Nanobody swaps against a Pirellulales carboxypeptidase regulatory-like domain

A methionine on a loop offers a flexible, greasy handhold at this site, which also takes in strands bearing both polar and nonpolar side chains. The target is a carboxypeptidase regulatory-like domain-containing protein from Pirellulales, possibly just one domain of it.

Target sequence: MTSRFACCVALLAAIGCGSGTSGPATYPVTGVVTLAGAPVEGAILQFTPASPDLGIAGAQATTRPDGTFDVKIELDMGKTSKQGLPPGEYKVAVTKLELAPGQTTLTKPPQNVLPPQYATTDSSPLTITVKADGENRFDFPLAK

Starting nanobody: EVQLVESGGGLVQAGGSLRLSCVASGITYFLYMMAWYRQPPGNERDWVATILADSIYYADSVKGRFTVSRDNAKNTLYLQMNSLEPEDTATYYCWDHHSGIWGQGTLVTVSS

Here is the predicted structure of the unmutated complex.
């Protein structure tokens, strides 16, 4: 990989040479969220490491109109992001907020419209295992 | 045990600005859904703003004047309050959705 940085001399490992991205190595993670078979647009997925040994606090994704998502982690206090997740196990929470209908003046908080068991990593039954040597595609068919 | 500690409150003249902080401790999870509420003297607690991941929702009474931000590395939620009015006088609380825990609050007094 040679792109935008001067390539380091042959004695250096590939670490940091030609890389503009900090943080741990990551691998693409994708999938789709459905509820009762229908795609869920605008849902927020939160991926929390099952173990603190993974070296990140967590990652998130937002679903598109067809319910698909791509995961990225936040780096440098949110100044940059990196696609994918490090290998390891993650707990997954899924939330979609909607404003309460009928408000001409917003005075009430938005509310979660997805089943509440998915709302926090403690309550959610969803887990994934990200691998360095395979496809990391995880579909989440949520149950009412 | 999860704890939330608000700070940055104080006395400020109308038209002024303050920045509130809410620091979380005792957590083993990412702070992805949090909120700011406020309780004016002698009144009920009112919703101010909610953050979910990168999405931020504001009550109309503060929209355009208040800004929420988050620093995940420091487990800290911020509320930047600009163009303050006497009606913004309240104790401000942060709330964490995951734990259901409230902070103790920080008092903001806006004088005319």
């Amino acid at each position: 990989m040679t792109s935008r940085f001067a390539c380091c001399v042959a004695l250096l490992a590939a670490i940091g040479c030609g890389s503009g991205t900090s943080g741990p190595a990551t691998y693409p993670v994708t999938g789709v969220v459905t509820l009762a078979g229908a795609p869920v647009e605008g849902a927020i997925l939160q991926f929390t490491p099952a173990s603190p040994d993974l070296g990140i606090a967590g990652a998130q994704a937002t679903t598109r109109p067809d319910g698909t998502f791509d995961v990225k982690i936040e780096l440098d206090m949110g100044k940059t992001s990196k696609q994918g997740l490090p290998p390891g196990e993650y707990k997954v929470a899924v939330t979609k907020l909607e404003l309460a209908p009928g408000q001409t003046t917003l005075t009430k908080p938005p509310q979660n419209v997805l089943p509440p068991q998915y709302a926090t990593t403690d309550s959610s039954p969803l887990t994934i295992t990200v691998k360095a040597d395979g496809e990391n595609r995880f579909d989440f068919p949520l149950a009412k | 045990e999860v704890q939330l500690v608000e700070s940055g409150g104080g006395l400020v003249q109308a038209g002024g600005s303050l920045r509130l902080s809410c620091v979380a401790s005792g957590i083993t999870y990412f702070l992805y859904m949090m909120a700011w509420y406020r309780q004016p003297p002698g009144n009920e607690r009112d919703w101010v703003a909610t953050i979910l991941a990168d999405s931020i929702y504001y009550a109309d009474s503060v929209k355009g004047r208040f800004t929420v931000s988050r620093d995940n590395a420091k487990n800290t939620l911020y509320l930047q309050m600009n163009s303050l009015e006497p009606e913004d006088t309240a104790t401000y609380y942060c709330w964490d959705h995951h734990s259901g825990i409230w902070g103790q609050g920080t008092l903001v007094t806006v004088s005319s």

Every structure and effect described here comes from computation, with nothing measured. Numbering is sequential along each chain rather than by an antibody scheme. Swaps are always in the binder, and each step modifies, and is judged against, the best design so far.

Step 1. Tyr29 goes to Ile, Ala53 to Asp, Tyr57 to Met and Ala59 to Asp. On the target, Tyr29 grazes Thr48, Ala53 meets Ile44, Tyr57 covers Leu97 and Pro110, and Ala59 brushes Leu106. The set is predicted to be very harmful and is dropped. No reliable complex emerges. Placing two acids beside nonpolar residues may be costly, but no swap can be singled out.

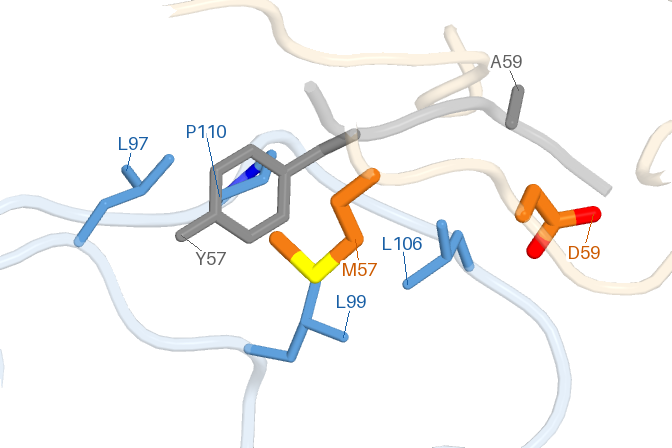
Tyr57 to Met and Ala59 to Asp near target Leu97, Leu106 and Pro110, with old side chains gray, new ones orange and target residues blue. Dashes in these pictures mark polar contacts in a single prediction; the text counts only contacts that most of the models share.

Step 2. Tyr29, at the edge of target Thr48, changes to Asn. The design ranks lower and is set aside. Asn29 only skims target Ala57, while binder Tyr32 trades target Gln46 for Gln60 and binder Tyr57 loses target Leu97. The ring may help position the binder despite touching so little.

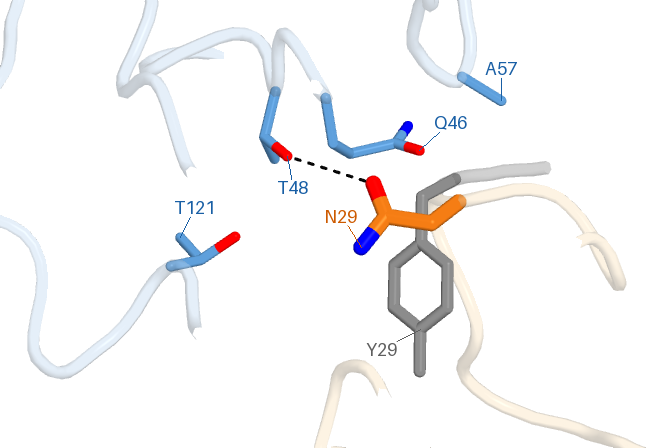
Tyr29 to Asn near target Gln46, Thr48 and Ala57, with the old binder laid onto the new pose.

Step 3. The swaps are Leu52 to Val, Tyr57 to Lys, Tyr58 to Leu and His98 to Asn. Leu52 sits against target Ile44, Thr95 and Leu97, and Tyr57 against Leu97 and Pro110. Tyr58 grazes target Leu106, and His98 meets target Thr120 and Asp122. The variant ranks far lower and is discarded. Its placement is uncertain, perhaps partly because lysine is a poor cover for a nonpolar patch.

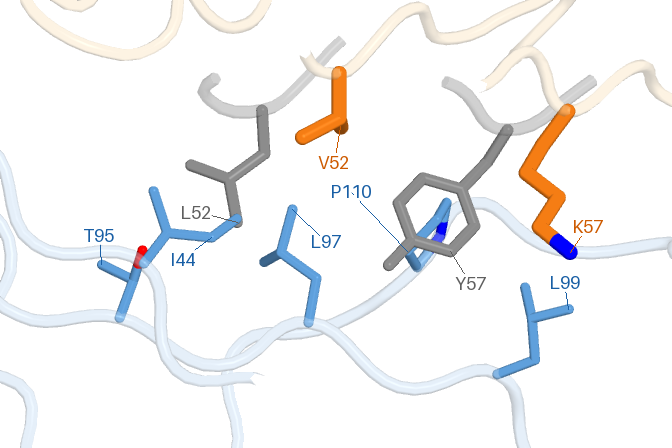
Leu52 to Val and Tyr57 to Lys near target Ile44, Thr95, Leu97 and Pro110.

Step 4. His97 in CDR3, lightly touching target Ala119 and Thr120, becomes Ala. This is predicted to impair binding severely, so histidine stays. Ala97 makes no lasting contact, and binder Trp47 loses target Thr107. Such small changes do not explain so large a drop, though the histidine might support the shape of CDR3.

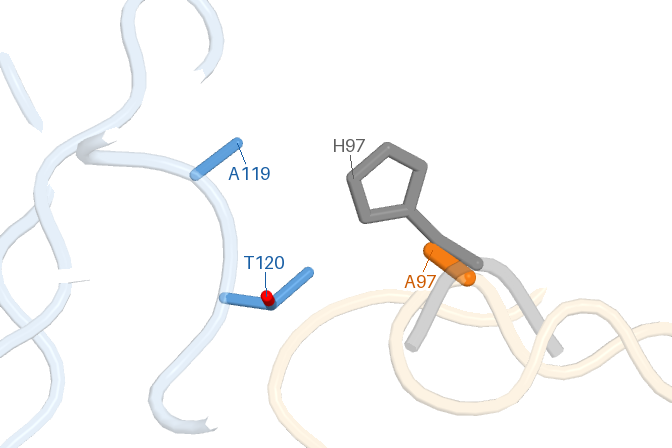
His97 to Ala beside target Ala119 and Thr120.

Step 5. Leu52 goes to Trp, Tyr57 to Gln and Tyr58 to Leu. The first two share target Leu97, and the third brushes target Leu106. The combination is predicted to be strongly harmful and is not kept. With no dependable pose, crowding by tryptophan and loss of the ring at 57 remain untested explanations.

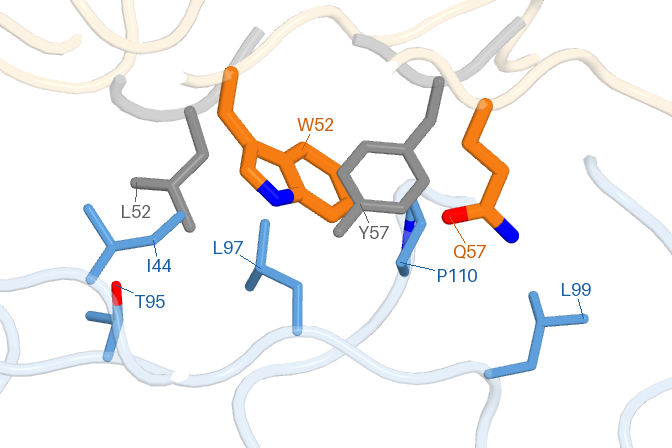
Leu52 to Trp and Tyr57 to Gln near target Ile44, Thr95, Leu97 and Pro110.

Step 6. Thr28 changes to Lys, Leu52 to Asn, Ala53 to Gly and Tyr57 to Phe. Thr28 grazes target Thr48, while the three CDR2 residues span target Ile44, Thr95, Leu97 and Pro110. The result ranks higher and becomes the best design so far. Asn52 keeps target Ile44 and Leu97 and hydrogen-bonds to Thr95, which binder Met33 now also touches. Phe57 adds target Leu99 to its contacts, whereas Lys28 and Gly53 make little contact. A polar partner for the threonine and a plain ring for the leucines seem a good match, although the credit is shared.

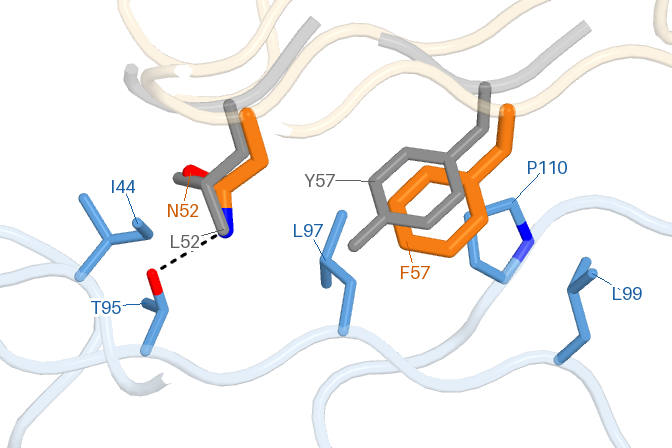
Leu52 to Asn and Tyr57 to Phe among target Ile44, Thr95, Leu97, Leu99 and Pro110.

Step 7. His98, resting on target Thr120, becomes Tyr. The swap is predicted to be harmful, and His98 is retained. Tyr98 lies against target Gln46 instead. Binder Tyr29 gains a backbone bond to target Ala57, but Asn52 loses target Ile44 and its Thr95 bond, and Phe57 loses target Leu97. The larger ring may nudge CDR2 out of place.

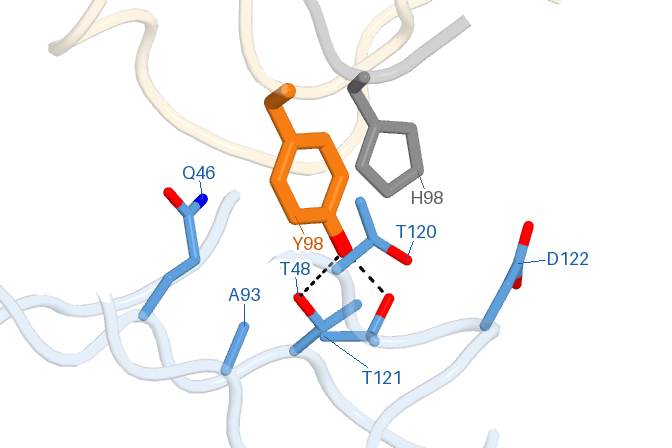
His98 to Tyr near target Gln46, Thr120, Thr121 and Asp122.

Step 8. Tyr32, which leans on target Gln46, changes to Val. Binding is predicted to improve, and this is now the best design so far. Val32 preserves that contact. Binder Phe30 gains a backbone hydrogen bond to target Gln46 and a contact with Gln60, and binder His97 settles onto target Ala119. A smaller side chain probably lets its neighbors approach more closely.

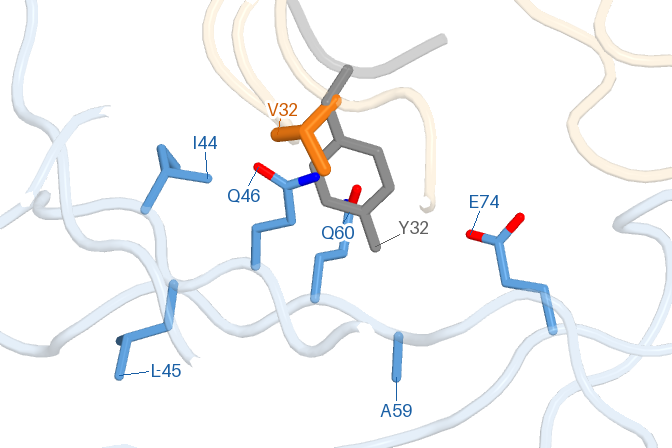
Tyr32 to Val near target Ile44, Gln46 and Gln60.

Step 9. Val32 goes to Phe, Asn52 to His, Ser55 to Asp and Phe57 to Leu. On the target, Val32 meets Gln46, Asn52 bonds to Thr95, Ser55 skims Ile44, and Phe57 covers Leu97, Leu99 and Pro110. This design ranks lower and is left behind. His52 keeps the bond and Phe32 adds target Ile44, but Leu57 holds only Pro110, and binder Phe30 loses its bond to Gln46. Binder Asp54 also nears target Glu74, a like charge. Reduced nonpolar coverage and renewed bulk at 32 could both contribute.

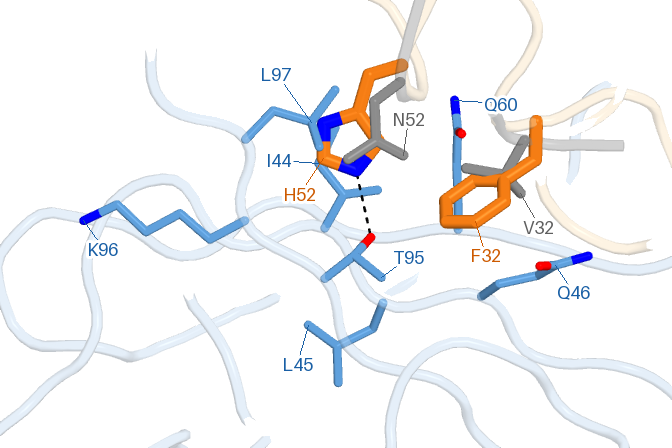
Asn52 to His and Val32 to Phe near target Ile44, Gln46, Thr95 and Leu97.

Step 10. The swaps are Met33 to Ser, Thr50 to Trp, Gly53 to Asn and His97 to Gly. Met33 touches target Thr95 and Leu97, Thr50 meets Pro110, Gly53 grazes Ile44 and Gln60, and His97 rests on Ala119. Predicted binding is greatly impaired, and none is adopted. The binder cannot be placed reliably. Removing the side chain at 97 echoes step 4, but the other swaps may matter too.

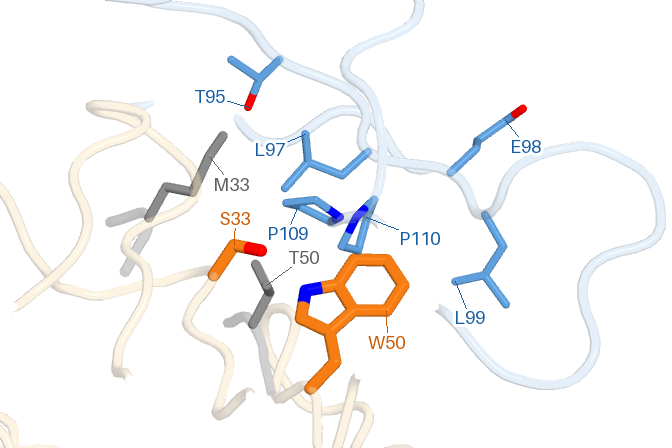
Thr50 to Trp and Met33 to Ser near target Thr95, Leu97 and Pro110.

Step 11. Asn52, bonded to target Thr95 and touching Ile44 and Leu97, becomes Glu. The design ranks much lower, so Asn52 remains. No trustworthy pose is found. A longer, charged side chain probably fits badly between the two nonpolar residues.

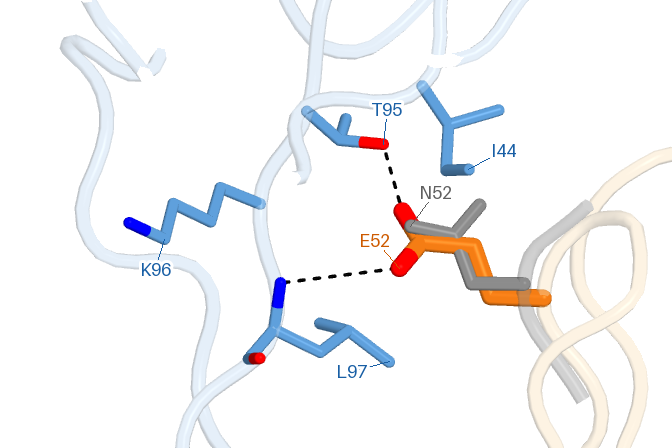
Asn52 to Glu near target Ile44, Thr95 and Leu97.

Step 12. Phe30 changes to Gly, Met33 to Tyr and His98 to Asp. Phe30 lies along target Ala57 through Gln60, with a backbone bond to Gln46. Met33 touches target Thr95 and Leu97, and His98 meets target Thr120 and bonds to Asp122. The trio is predicted to be helpful and gives the new best design so far. Asp98 hydrogen-bonds to target Gln46 and to both the side chain and backbone of Thr121. Tyr33 keeps the methionine's partners. Gly30 makes little contact, but binder Tyr29 now lies against target Gln46 and Thr48 and forms a backbone bond with Gly58. These gains plausibly outweigh the loss of the phenylalanine's contacts and of binder Asp54's bond to target Gln60, though no swap is isolated.

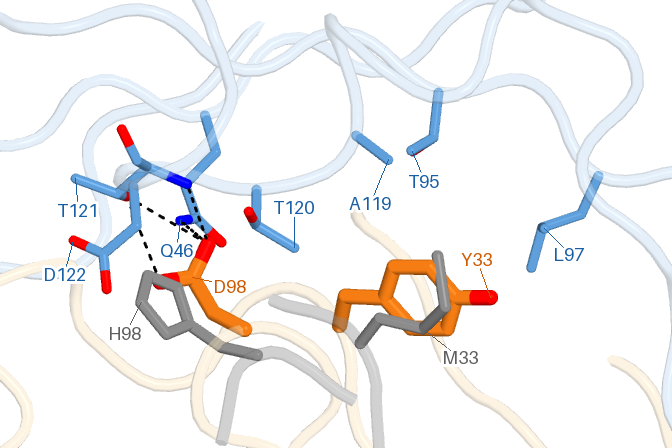
His98 to Asp and Met33 to Tyr near target Gln46, Thr95, Leu97 and Thr121.

Step 13. Asn52 goes to Asp, Ile56 to Thr and Asp98 to Glu. Asn52 bonds to target Thr95, Ile56 brushes Met77, and Asp98 bridges Gln46 and Thr121. The set ranks lower and is not carried forward. Asp52 preserves the asparagine's contacts, while Thr56 has no stable partner. Glu98 bonds to target backbone but loses Gln46 and brings its charge near target Asp122, suggesting that it reaches too far. Binder Tyr29 also gives up target Gln46 and Gly58.

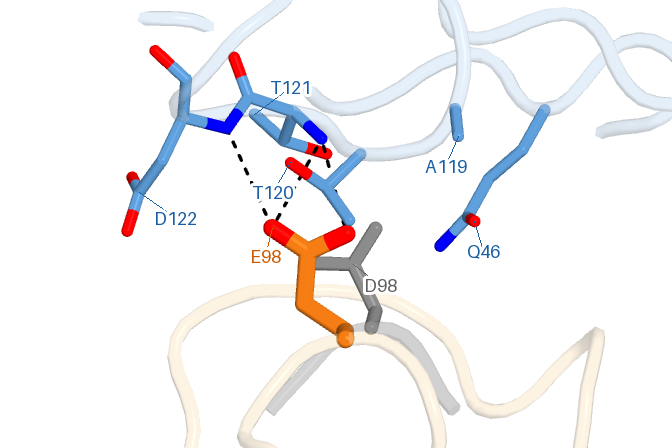
Asp98 to Glu near target Gln46, Thr121 and Asp122.

Step 14. Gly30 becomes Arg, Val32 becomes Phe and His97 becomes Tyr. Gly30 skims target Ala57 and Gly58, Val32 meets Gln46, and His97 meets Ala119. A large impairment of binding is predicted, and the swaps are dropped. Arg30 only grazes target Gln46, though Phe32 adds target Gly58 through Gln60 and Tyr97 adds Thr120. Meanwhile binder Tyr29 loses target Gln46 and Gly58, and binder Ile51 loses target Met77. The extra bulk seems to displace existing contacts.

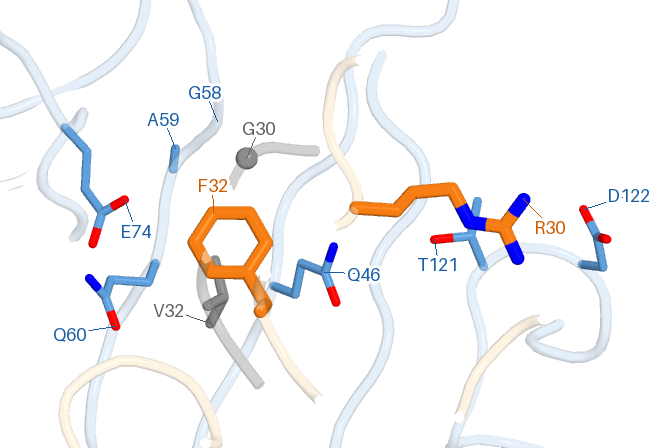
Val32 to Phe and Gly30 to Arg near target Gln46, Gly58, Ala59 and Gln60.

Step 15. Tyr29 changes to Ile, Asn52 to Ser and Asp98 to Thr. The old residues hydrogen-bond to target Gly58, to Thr95, and to Gln46 and Thr121, respectively. The variant ranks far lower and is set aside. The binder shifts and all those bonds vanish. Ile29 has no persistent contact, Ser52 keeps only target Leu97, and Thr98 scarcely reaches the target. Losing several anchors at once is the likely cause.

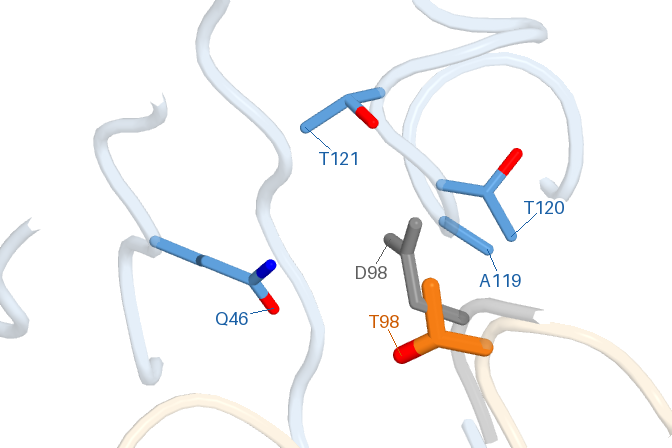
Asp98 to Thr near target Gln46, Thr120 and Thr121.

The best design overall comes from step 12 and includes the swaps of steps 6 and 8. It ranks far above the start, and its interface is predicted with confidence.

Final nanobody: EVQLVESGGGLVQAGGSLRLSCVASGIKYGLVYMAWYRQPPGNERDWVATINGDSIFYADSVKGRFTVSRDNAKNTLYLQMNSLEPEDTATYYCWDHDSGIWGQGTLVTVSS

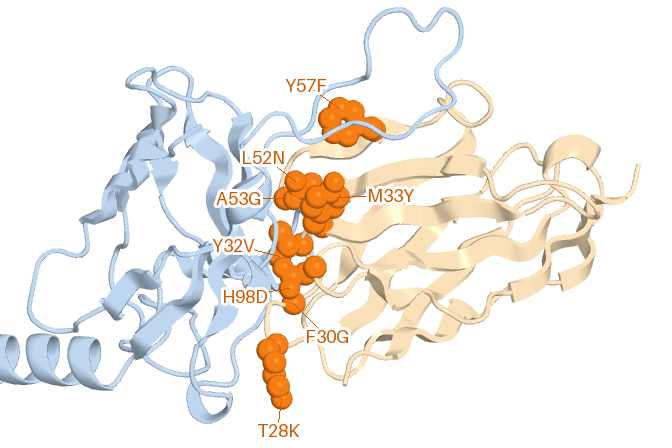
The final complex, with the target pale blue, the binder pale orange and side chains that differ from the start as orange spheres.

The predictions favor nonpolar cover for target Leu97, Leu99 and Pro110, supplied by Phe57 with help from Tyr33 and Thr50. They also favor compact hydrogen-bonding side chains: Asn52 for target Thr95, and Asp98 for target Gln46 and Thr121. In CDR1, they prefer Tyr29 against target Gln46 and Thr48, with small residues at 30 and 32. His97 is worth keeping beside target Ala119. Several of these preferences rest on grouped swaps.

Unchanged residues complete the modelled interface. Binder Trp47 and Asp60 hold the target loop from Thr105 to Pro110, Asp54 and Arg70 form salt bridges with target Lys72 and Glu74 respectively, and Ile51 and Arg70 meet target Met77.

The predictions argue most directly against Asn at 29, Tyr at 32, Glu at 52, Ala at 97 and Tyr at 98. More tentatively, they discourage removing the ring at 57, crowding CDR1 or extending an acid toward target Asp122.